The target is a tyrosine specific protein phosphatases domain-containing protein from Nocardiopsis.

Target sequence: MRWGAGEVGIVTVVTNDGFLLPSAPNFRDLGGHRTKEGRTVRDGLLYRSDALHTLTEQERTTYDGFGIRQLIDLRSSHERDRLPDLIPDGAEYTAIGVQRTESAGANFIDLFGDPEQARIAFGDGAAEKYMYEVYRGLVTDTEALDGYRDLVERAAKGPTSLVFHCSAGKDRTGWGAAVLLTILGVDREVVVADYVVSNDRQEATDHWMRLLSQESGLPWEDIQPMTRVKPDYLNSAFALVDQEYGSFDAYVAGGLKLTGATIESLKARMLA

Starting nanobody, numbered sequentially rather than by an antibody scheme: EVQLVESGGGLVQAGGSLRLSCVASGITFRSIFMAWYRQPPGNERDWVATIVRKKKDYADSVKGRFTVSRDNAKNTLYLQMNSLEPEDTATYYCWDYADRIWGQGTLVTVSS

Co-folded model of the target and the binder:
Amino acid sequence: MRWGAGEVGIVTVVTNDGFLLPSAPNFRDLGGHRTKEGRTVRDGLLYRSDALHTLTEQERTTYDGFGIRQLIDLRSSHERDRLPDLIPDGAEYTAIGVQRTESAGANFIDLFGDPEQARIAFGDGAAEKYMYEVYRGLVTDTEALDGYRDLVERAAKGPTSLVFHCSAGKDRTGWGAAVLLTILGVDREVVVADYVVSNDRQEATDHWMRLLSQESGLPWEDIQPMTRVKPDYLNSAFALVDQEYGSFDAYVAGGLKLTGATIESLKARMLA
Amino acid sequence: EVQLVESGGGLVQAGGSLRLSCVASGITFRSIFMAWYRQPPGNERDWVATIVRKKKDYADSVKGRFTVSRDNAKNTLYLQMNSLEPEDTATYYCWDYADRIWGQGTLVTVSS
Repeated sequence: MRWGAGEVGIVTVVTNDGFLLPSAPNFRDLGGHRTKEGRTVRDGLLYRSDALHTLTEQERTTYDGFGIRQLIDLRSSHERDRLPDLIPDGAEYTAIGVQRTESAGANFIDLFGDPEQARIAFGDGAAEKYMYEVYRGLVTDTEALDGYRDLVERAAKGPTSLVFHCSAGKDRTGWGAAVLLTILGVDREVVVADYVVSNDRQEATDHWMRLLSQESGLPWEDIQPMTRVKPDYLNSAFALVDQEYGSFDAYVAGGLKLTGATIESLKARMLA
Repeated sequence: EVQLVESGGGLVQAGGSLRLSCVASGITFRSIFMAWYRQPPGNERDWVATIVRKKKDYADSVKGRFTVSRDNAKNTLYLQMNSLEPEDTATYYCWDYADRIWGQGTLVTVSS
């Protein structure tokens, strides 16, 4: 692995030929996926990312070169104020919160200053339970319904090519990507496979969190649910969609309140 | 807004020493999880050293010559660089793991 300096080494950012922006390692094009009907999601139109608040000079040149016309920030106002995005040349910036502002996951970094409190917060499956509640909120909260509707409408109707992101680019962004790809007709297995790619983009976080686990004595198994995506998290969101709306199409129409005209515009734009 | 500001760079003769500082600002900054990187002229950024709580790690090219440390009360990360070589010439950046932020950089030039 290009990010490890050894079994106990620490690497946070690496230059990697497989990553478009190594400082934002979850940045990627959603193009190339095939639909059930044999069409293909076009390249260069839909990007997802982790937060885009810092890039090297070389990465900034690459970033500006993508021709991105919309930067959509799914983070809370607190997150945006702390770490303002770098806006690509020629792009419109839009902030679309998808979580309640009061749904603060505790800043888990602060908890690692106190191992006892970290055990209480993460131990005995608490971290995993918290992650399931995050995905429940992405389906049911009014802020999420409004925000994901706005994301889809901007993808369908706004200036072409966009990037959308949250902090780590795995959960809020992961549901957004799953919704967009499912609307476009990508098979569920492929949607889940794209979602778990984020685990390959969290390797720097994994490395320093493993070292923290070793130094603090907090078991890695207790921490890992917060630092990774799991198919079960995404599948629980899809299952809740089925439970609440009866089908994904009913969620799109009734929950997100998207029109057939918007959906057809999205497909016409994004599918080859 | 969280910021990282490096200082202490400059011109030094081969065999010499420098101490770099990285000061974090912003009341929510957590200095527990920090790293140093360097970017030689015309090259990519290379990892130099990391500190996570009390654990330290170093790139092979600097082991025994460089020491990372910090002062949590001052939100400051340090890199003590001894026995400097011309190959150590680079812009040095600090990195915050928690917020994934680069500092602005400080230039170190080691003359032969």

All structures and binding changes here are computed predictions, and none has been confirmed by measurement.

## Positions 50 and 57

Is T50I+D57Y expected to increase the binder's affinity? No, a large decrease is expected. In the binder's CDR2, T50 rests against target I10, while D57 grazes V8, G9 and I10. The mutant has no reliable docked structure. Bulkier side chains may crowd this patch, but neither mutation can be blamed individually. The starting design remains the current lead.

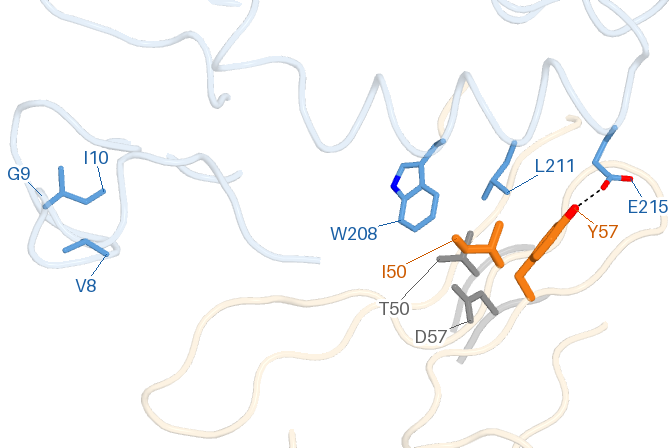
T50I+D57Y near target V8, G9 and I10, with old side chains gray, new ones orange and target residues blue. Throughout, dashed lines are the polar contacts of just the one model drawn; only those that persist from model to model count as bonds in the text.

## Position 97

How would binding shift with Y97L? It would probably strengthen. This CDR3 tyrosine touches target I10, T12 and W208. Leucine keeps only W208, and binder K55 gains a hydrogen bond to target Q214. A compact, greasy side chain may fit the tryptophan better. Y97L is carried forward.

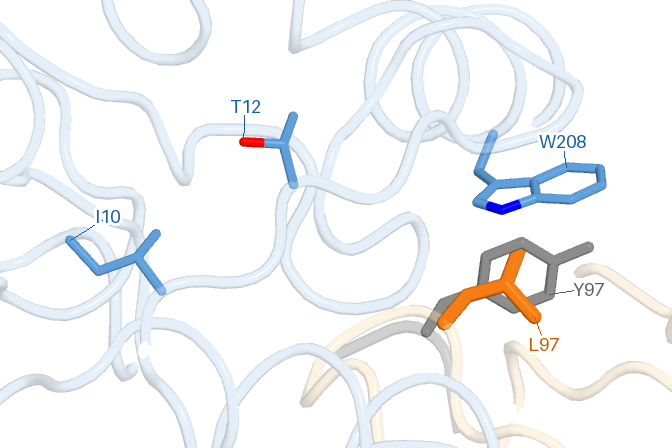
Y97L with target I10, T12 and W208.

## Positions 29 and 100

Does F29N+R100Y hurt binding? Yes, it is predicted to suffer badly. F29 in CDR1 lies against target I109 and D110, while R100 in CDR3 forms a salt bridge with target D50 and hydrogen bonds to H53 and S167. This candidate cannot be placed with confidence. Losing an aromatic ring at one site and a positive charge at the other could each contribute.

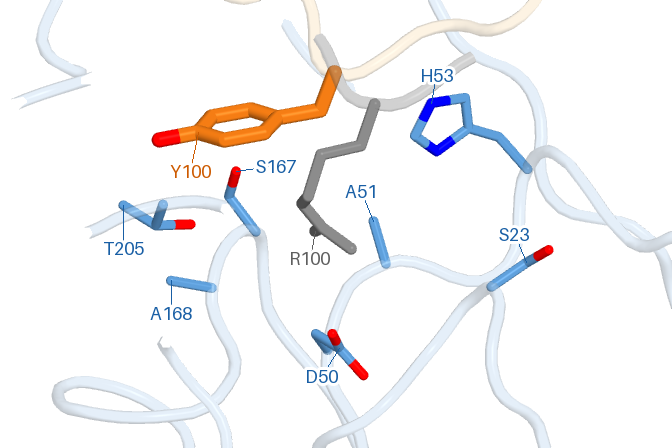
R100Y near target D50, H53 and S167.

## Positions 29 and 32

Does F29Y+I32D leave affinity unchanged? No, predicted affinity rises. Tyrosine's hydroxyl lets position 29 hydrogen bond to target D110, while position 32 makes no lasting contact before or after. Elsewhere, binder W47, T50 and V52 gain contacts with target H207, L211 and W208, and binder V2 leaves R82 and L83. Credit cannot be split between the mutations, and both join the current lead.

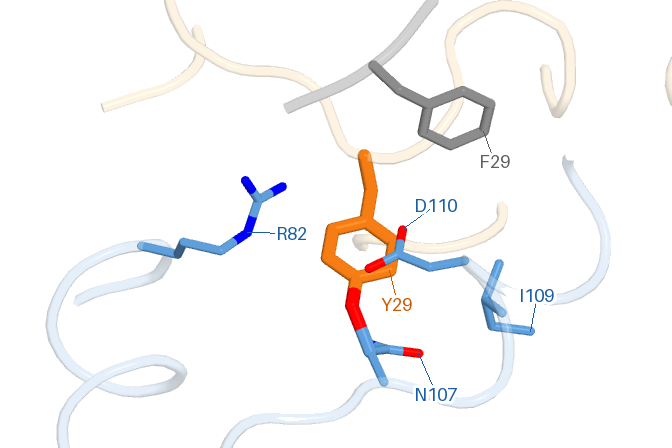
F29Y near target I109 and D110, with the old binder overlaid on the new pose.

## Position 54

What does K54R do to affinity? Nothing meaningful is predicted. Both side chains only brush target E215 from CDR2, so trading one positive charge for another probably matters little. K54 stays.

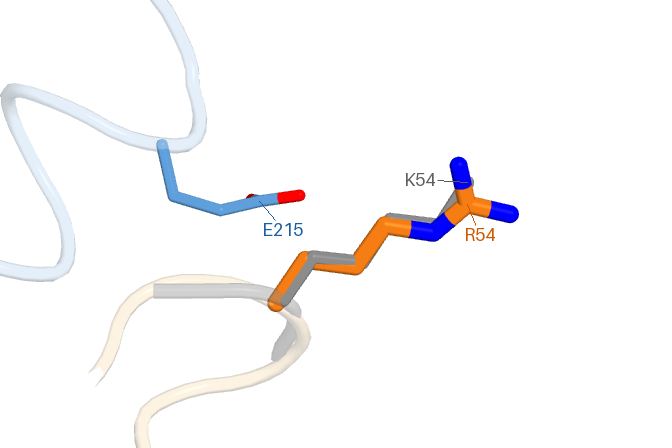
K54R beside target E215.

## Positions 55 and 98

Is K55V+A98V expected to increase affinity? Yes, an increase is expected. In CDR2, V55 keeps lysine's contacts with target L211, Q214 and E215. In CDR3, alanine only skims target I109 and W208, whereas V98 settles against I109. Either valine could be improving the hydrophobic fit, and both are kept.

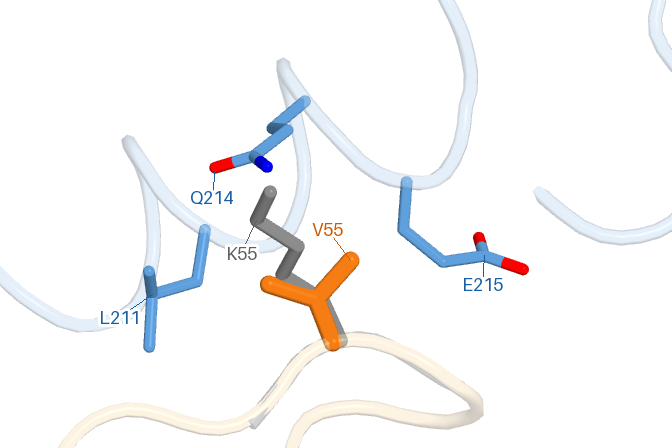
K55V with target L211, Q214 and E215.

## Position 56

How would binding shift with K56I? It would probably stay put. Neither residue at this CDR2 position touches the target consistently, so the current lead keeps its lysine.

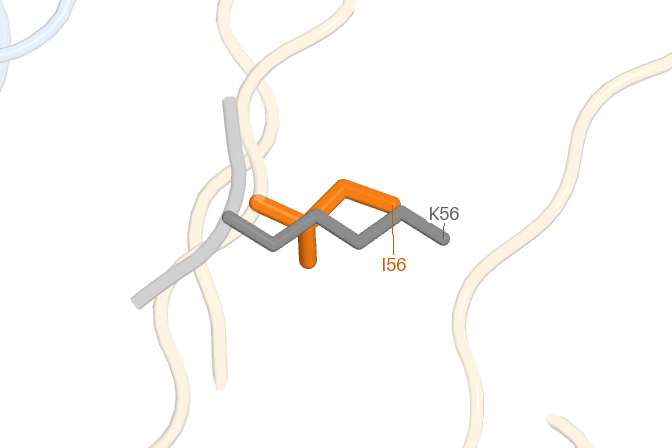
K56I, with no target residue close enough to draw.

## Position 29

Does Y29E hurt binding? No, it is predicted to be essentially neutral. In this model of the current lead, Y29 has no stable contact, which suggests its earlier hydrogen bond is dispensable. Glutamate puts a negative charge near target D110, yet the possible repulsion brings no clear penalty. Y29 stays.

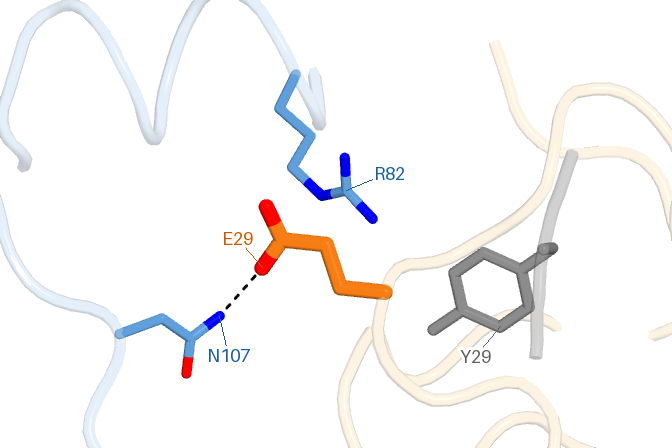
Y29E with target R82 and N107, the old binder overlaid on the new pose.

## Position 100

Does R100K leave affinity intact? Yes, in the prediction it does. Lysine keeps the backbone hydrogen bond to target H53 but loses arginine's links to S23 and D50. Binder R30 also loses its salt bridge to target D110. The contacts don't explain this tolerance, though retaining a positive charge may help. R100 stays.

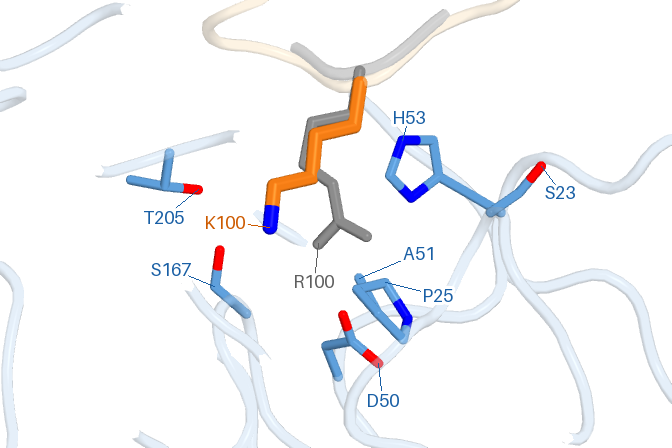
R100K near target S23, D50 and H53.

## Positions 53 and 97

What does R53K+L97H do to affinity? It is predicted to lower it sharply. R53 in CDR2 hydrogen bonds to the backbone of target I109 and F112 and pairs with E215. Lysine, lacking arginine's branched tip, loses these bonds. H97 still meets target W208 but is more polar than leucine. Either change could be responsible, and neither is kept.

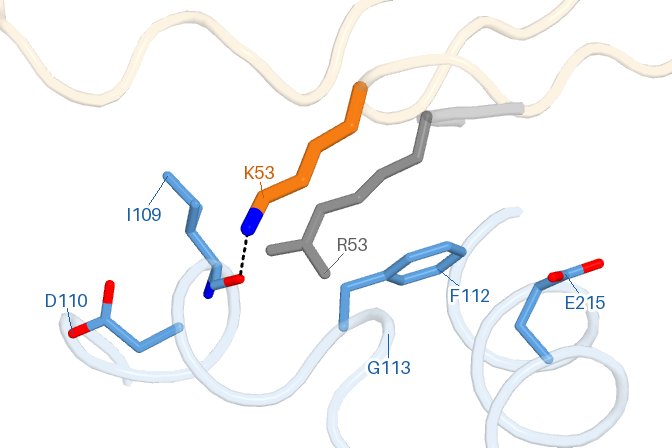
R53K near target I109, F112 and E215.

## Position 97

Is L97G expected to increase affinity? No, a steep drop is expected. Without a side chain, this position hardly reaches target W208. Binder R30, D57 and R100 each lose a polar contact, while binder T50 gains one. Leucine probably fills space against the tryptophan and may steady CDR3, so it stays.

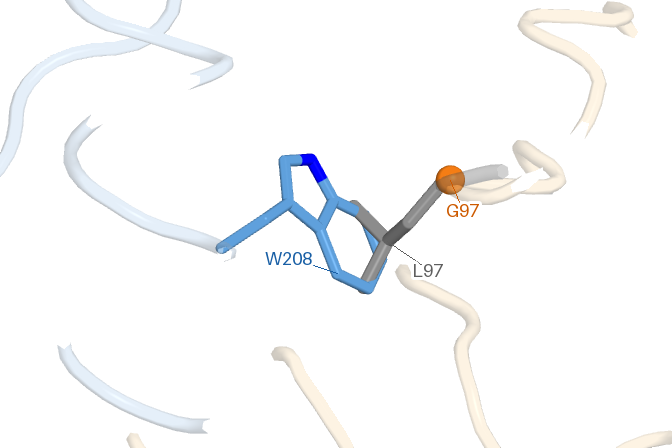
L97G beside target W208.

## Positions 30 and 31

How would binding shift with R30G+S31V? It would probably strengthen. R30's salt bridge to target D110 disappears, and neither new CDR1 residue makes lasting contact. Binder G26 gains a backbone hydrogen bond to target R82, and Y29 now meets I109, while binder F33 and V98 lose contact with L212 and I109, respectively. The loop may be settling more comfortably, though neither mutation is tested alone. This candidate becomes the current lead.

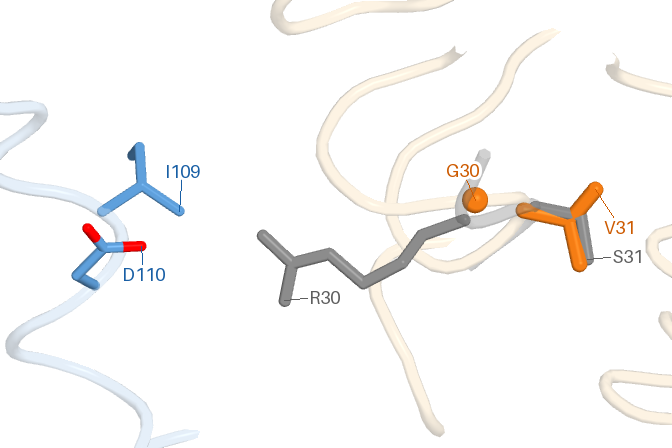
R30G+S31V near target I109 and D110.

## Positions 56 and 97

Does K56I+L97P hurt binding? Yes, it is predicted to suffer. Position 56 remains out of contact, and proline still touches target W208. Binder D57 and R100 lose hydrogen bonds to target H207 and S23, despite new framework contacts. Since K56I alone looked neutral earlier, proline is the likelier cause, perhaps by constraining CDR3. Neither is kept.

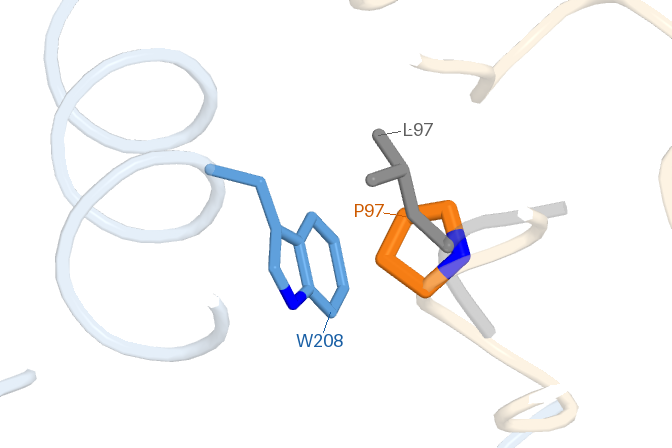
L97P beside target W208.

## Position 100

Does R100N leave affinity intact? No, predicted affinity drops. Asparagine keeps the backbone bond to target H53 but loses S23 and the D50 salt bridge. Binder F33 and V52 also leave target W208, though other contacts form. Lysine lost the same salt bridge without penalty, so length or overall charge may matter more than that one bond. R100 stays.

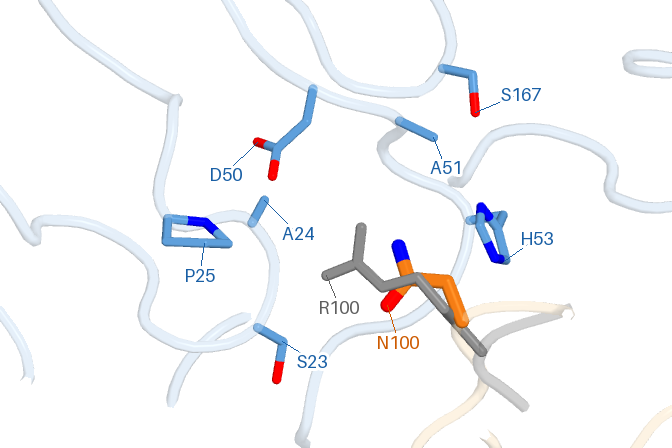
R100N near target S23, D50 and H53.

## Positions 26 and 53

What does G26S+R53H do to affinity? It is predicted to lower it. S26 in CDR1 preserves glycine's backbone bond to target R82. H53 in the binder hydrogen bonds to target E215 but loses arginine's salt bridge and its bond to the F112 backbone. That points toward position 53, although serine could contribute. Neither is kept.

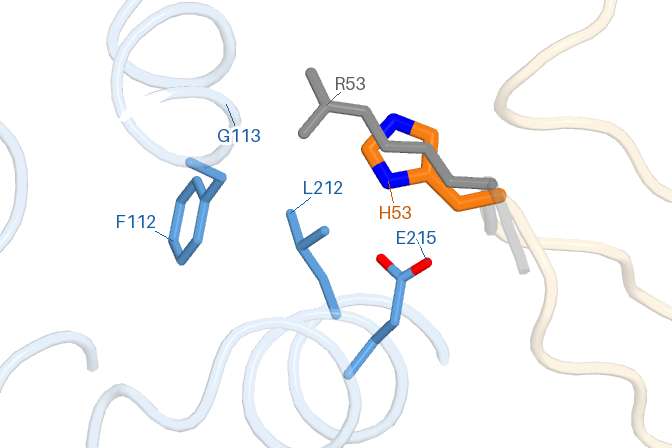
R53H near target F112 and E215.

## What the target wants

The best design carries F29Y+R30G+S31V+I32D+K55V+A98V plus Y97L. It has a confidently modelled interface and is predicted to bind far better than the start.

Final sequence: EVQLVESGGGLVQAGGSLRLSCVASGITYGVDFMAWYRQPPGNERDWVATIVRKVKDYADSVKGRFTVSRDNAKNTLYLQMNSLEPEDTATYYCWDLVDRIWGQGTLVTVSS

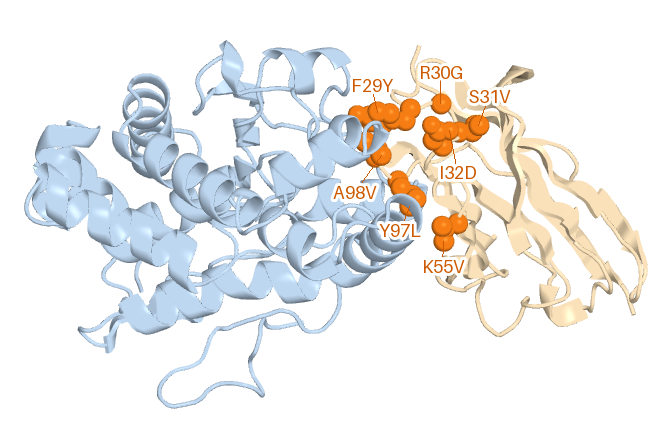
The final complex, with the target pale blue, the binder pale orange and changed side chains as orange spheres.

The predictions favor hydrophobic cover for target W208, L211 and L212, supplied by binder F33, V52, V55, L97 and V98. Leucine is the best residue tried at 97, ahead of tyrosine and well ahead of glycine.

Around that patch, they favor arginine at binder position 53, reaching target E215 and the F112 backbone, and a long, positive side chain at 100, near target D50. Binder G26, T28 and D99 hold target R82, and binder D57 bonds to H207, though these roles are not tested individually.

Binder positions 29, 54 and 56 tolerate the single mutations tried, and the R30 salt bridge appears expendable. The predictions argue against glycine or proline at 97, asparagine at 100, and enlarging 50 and 57 together. Replacing R53 also looks risky, although it is only tried alongside other mutations.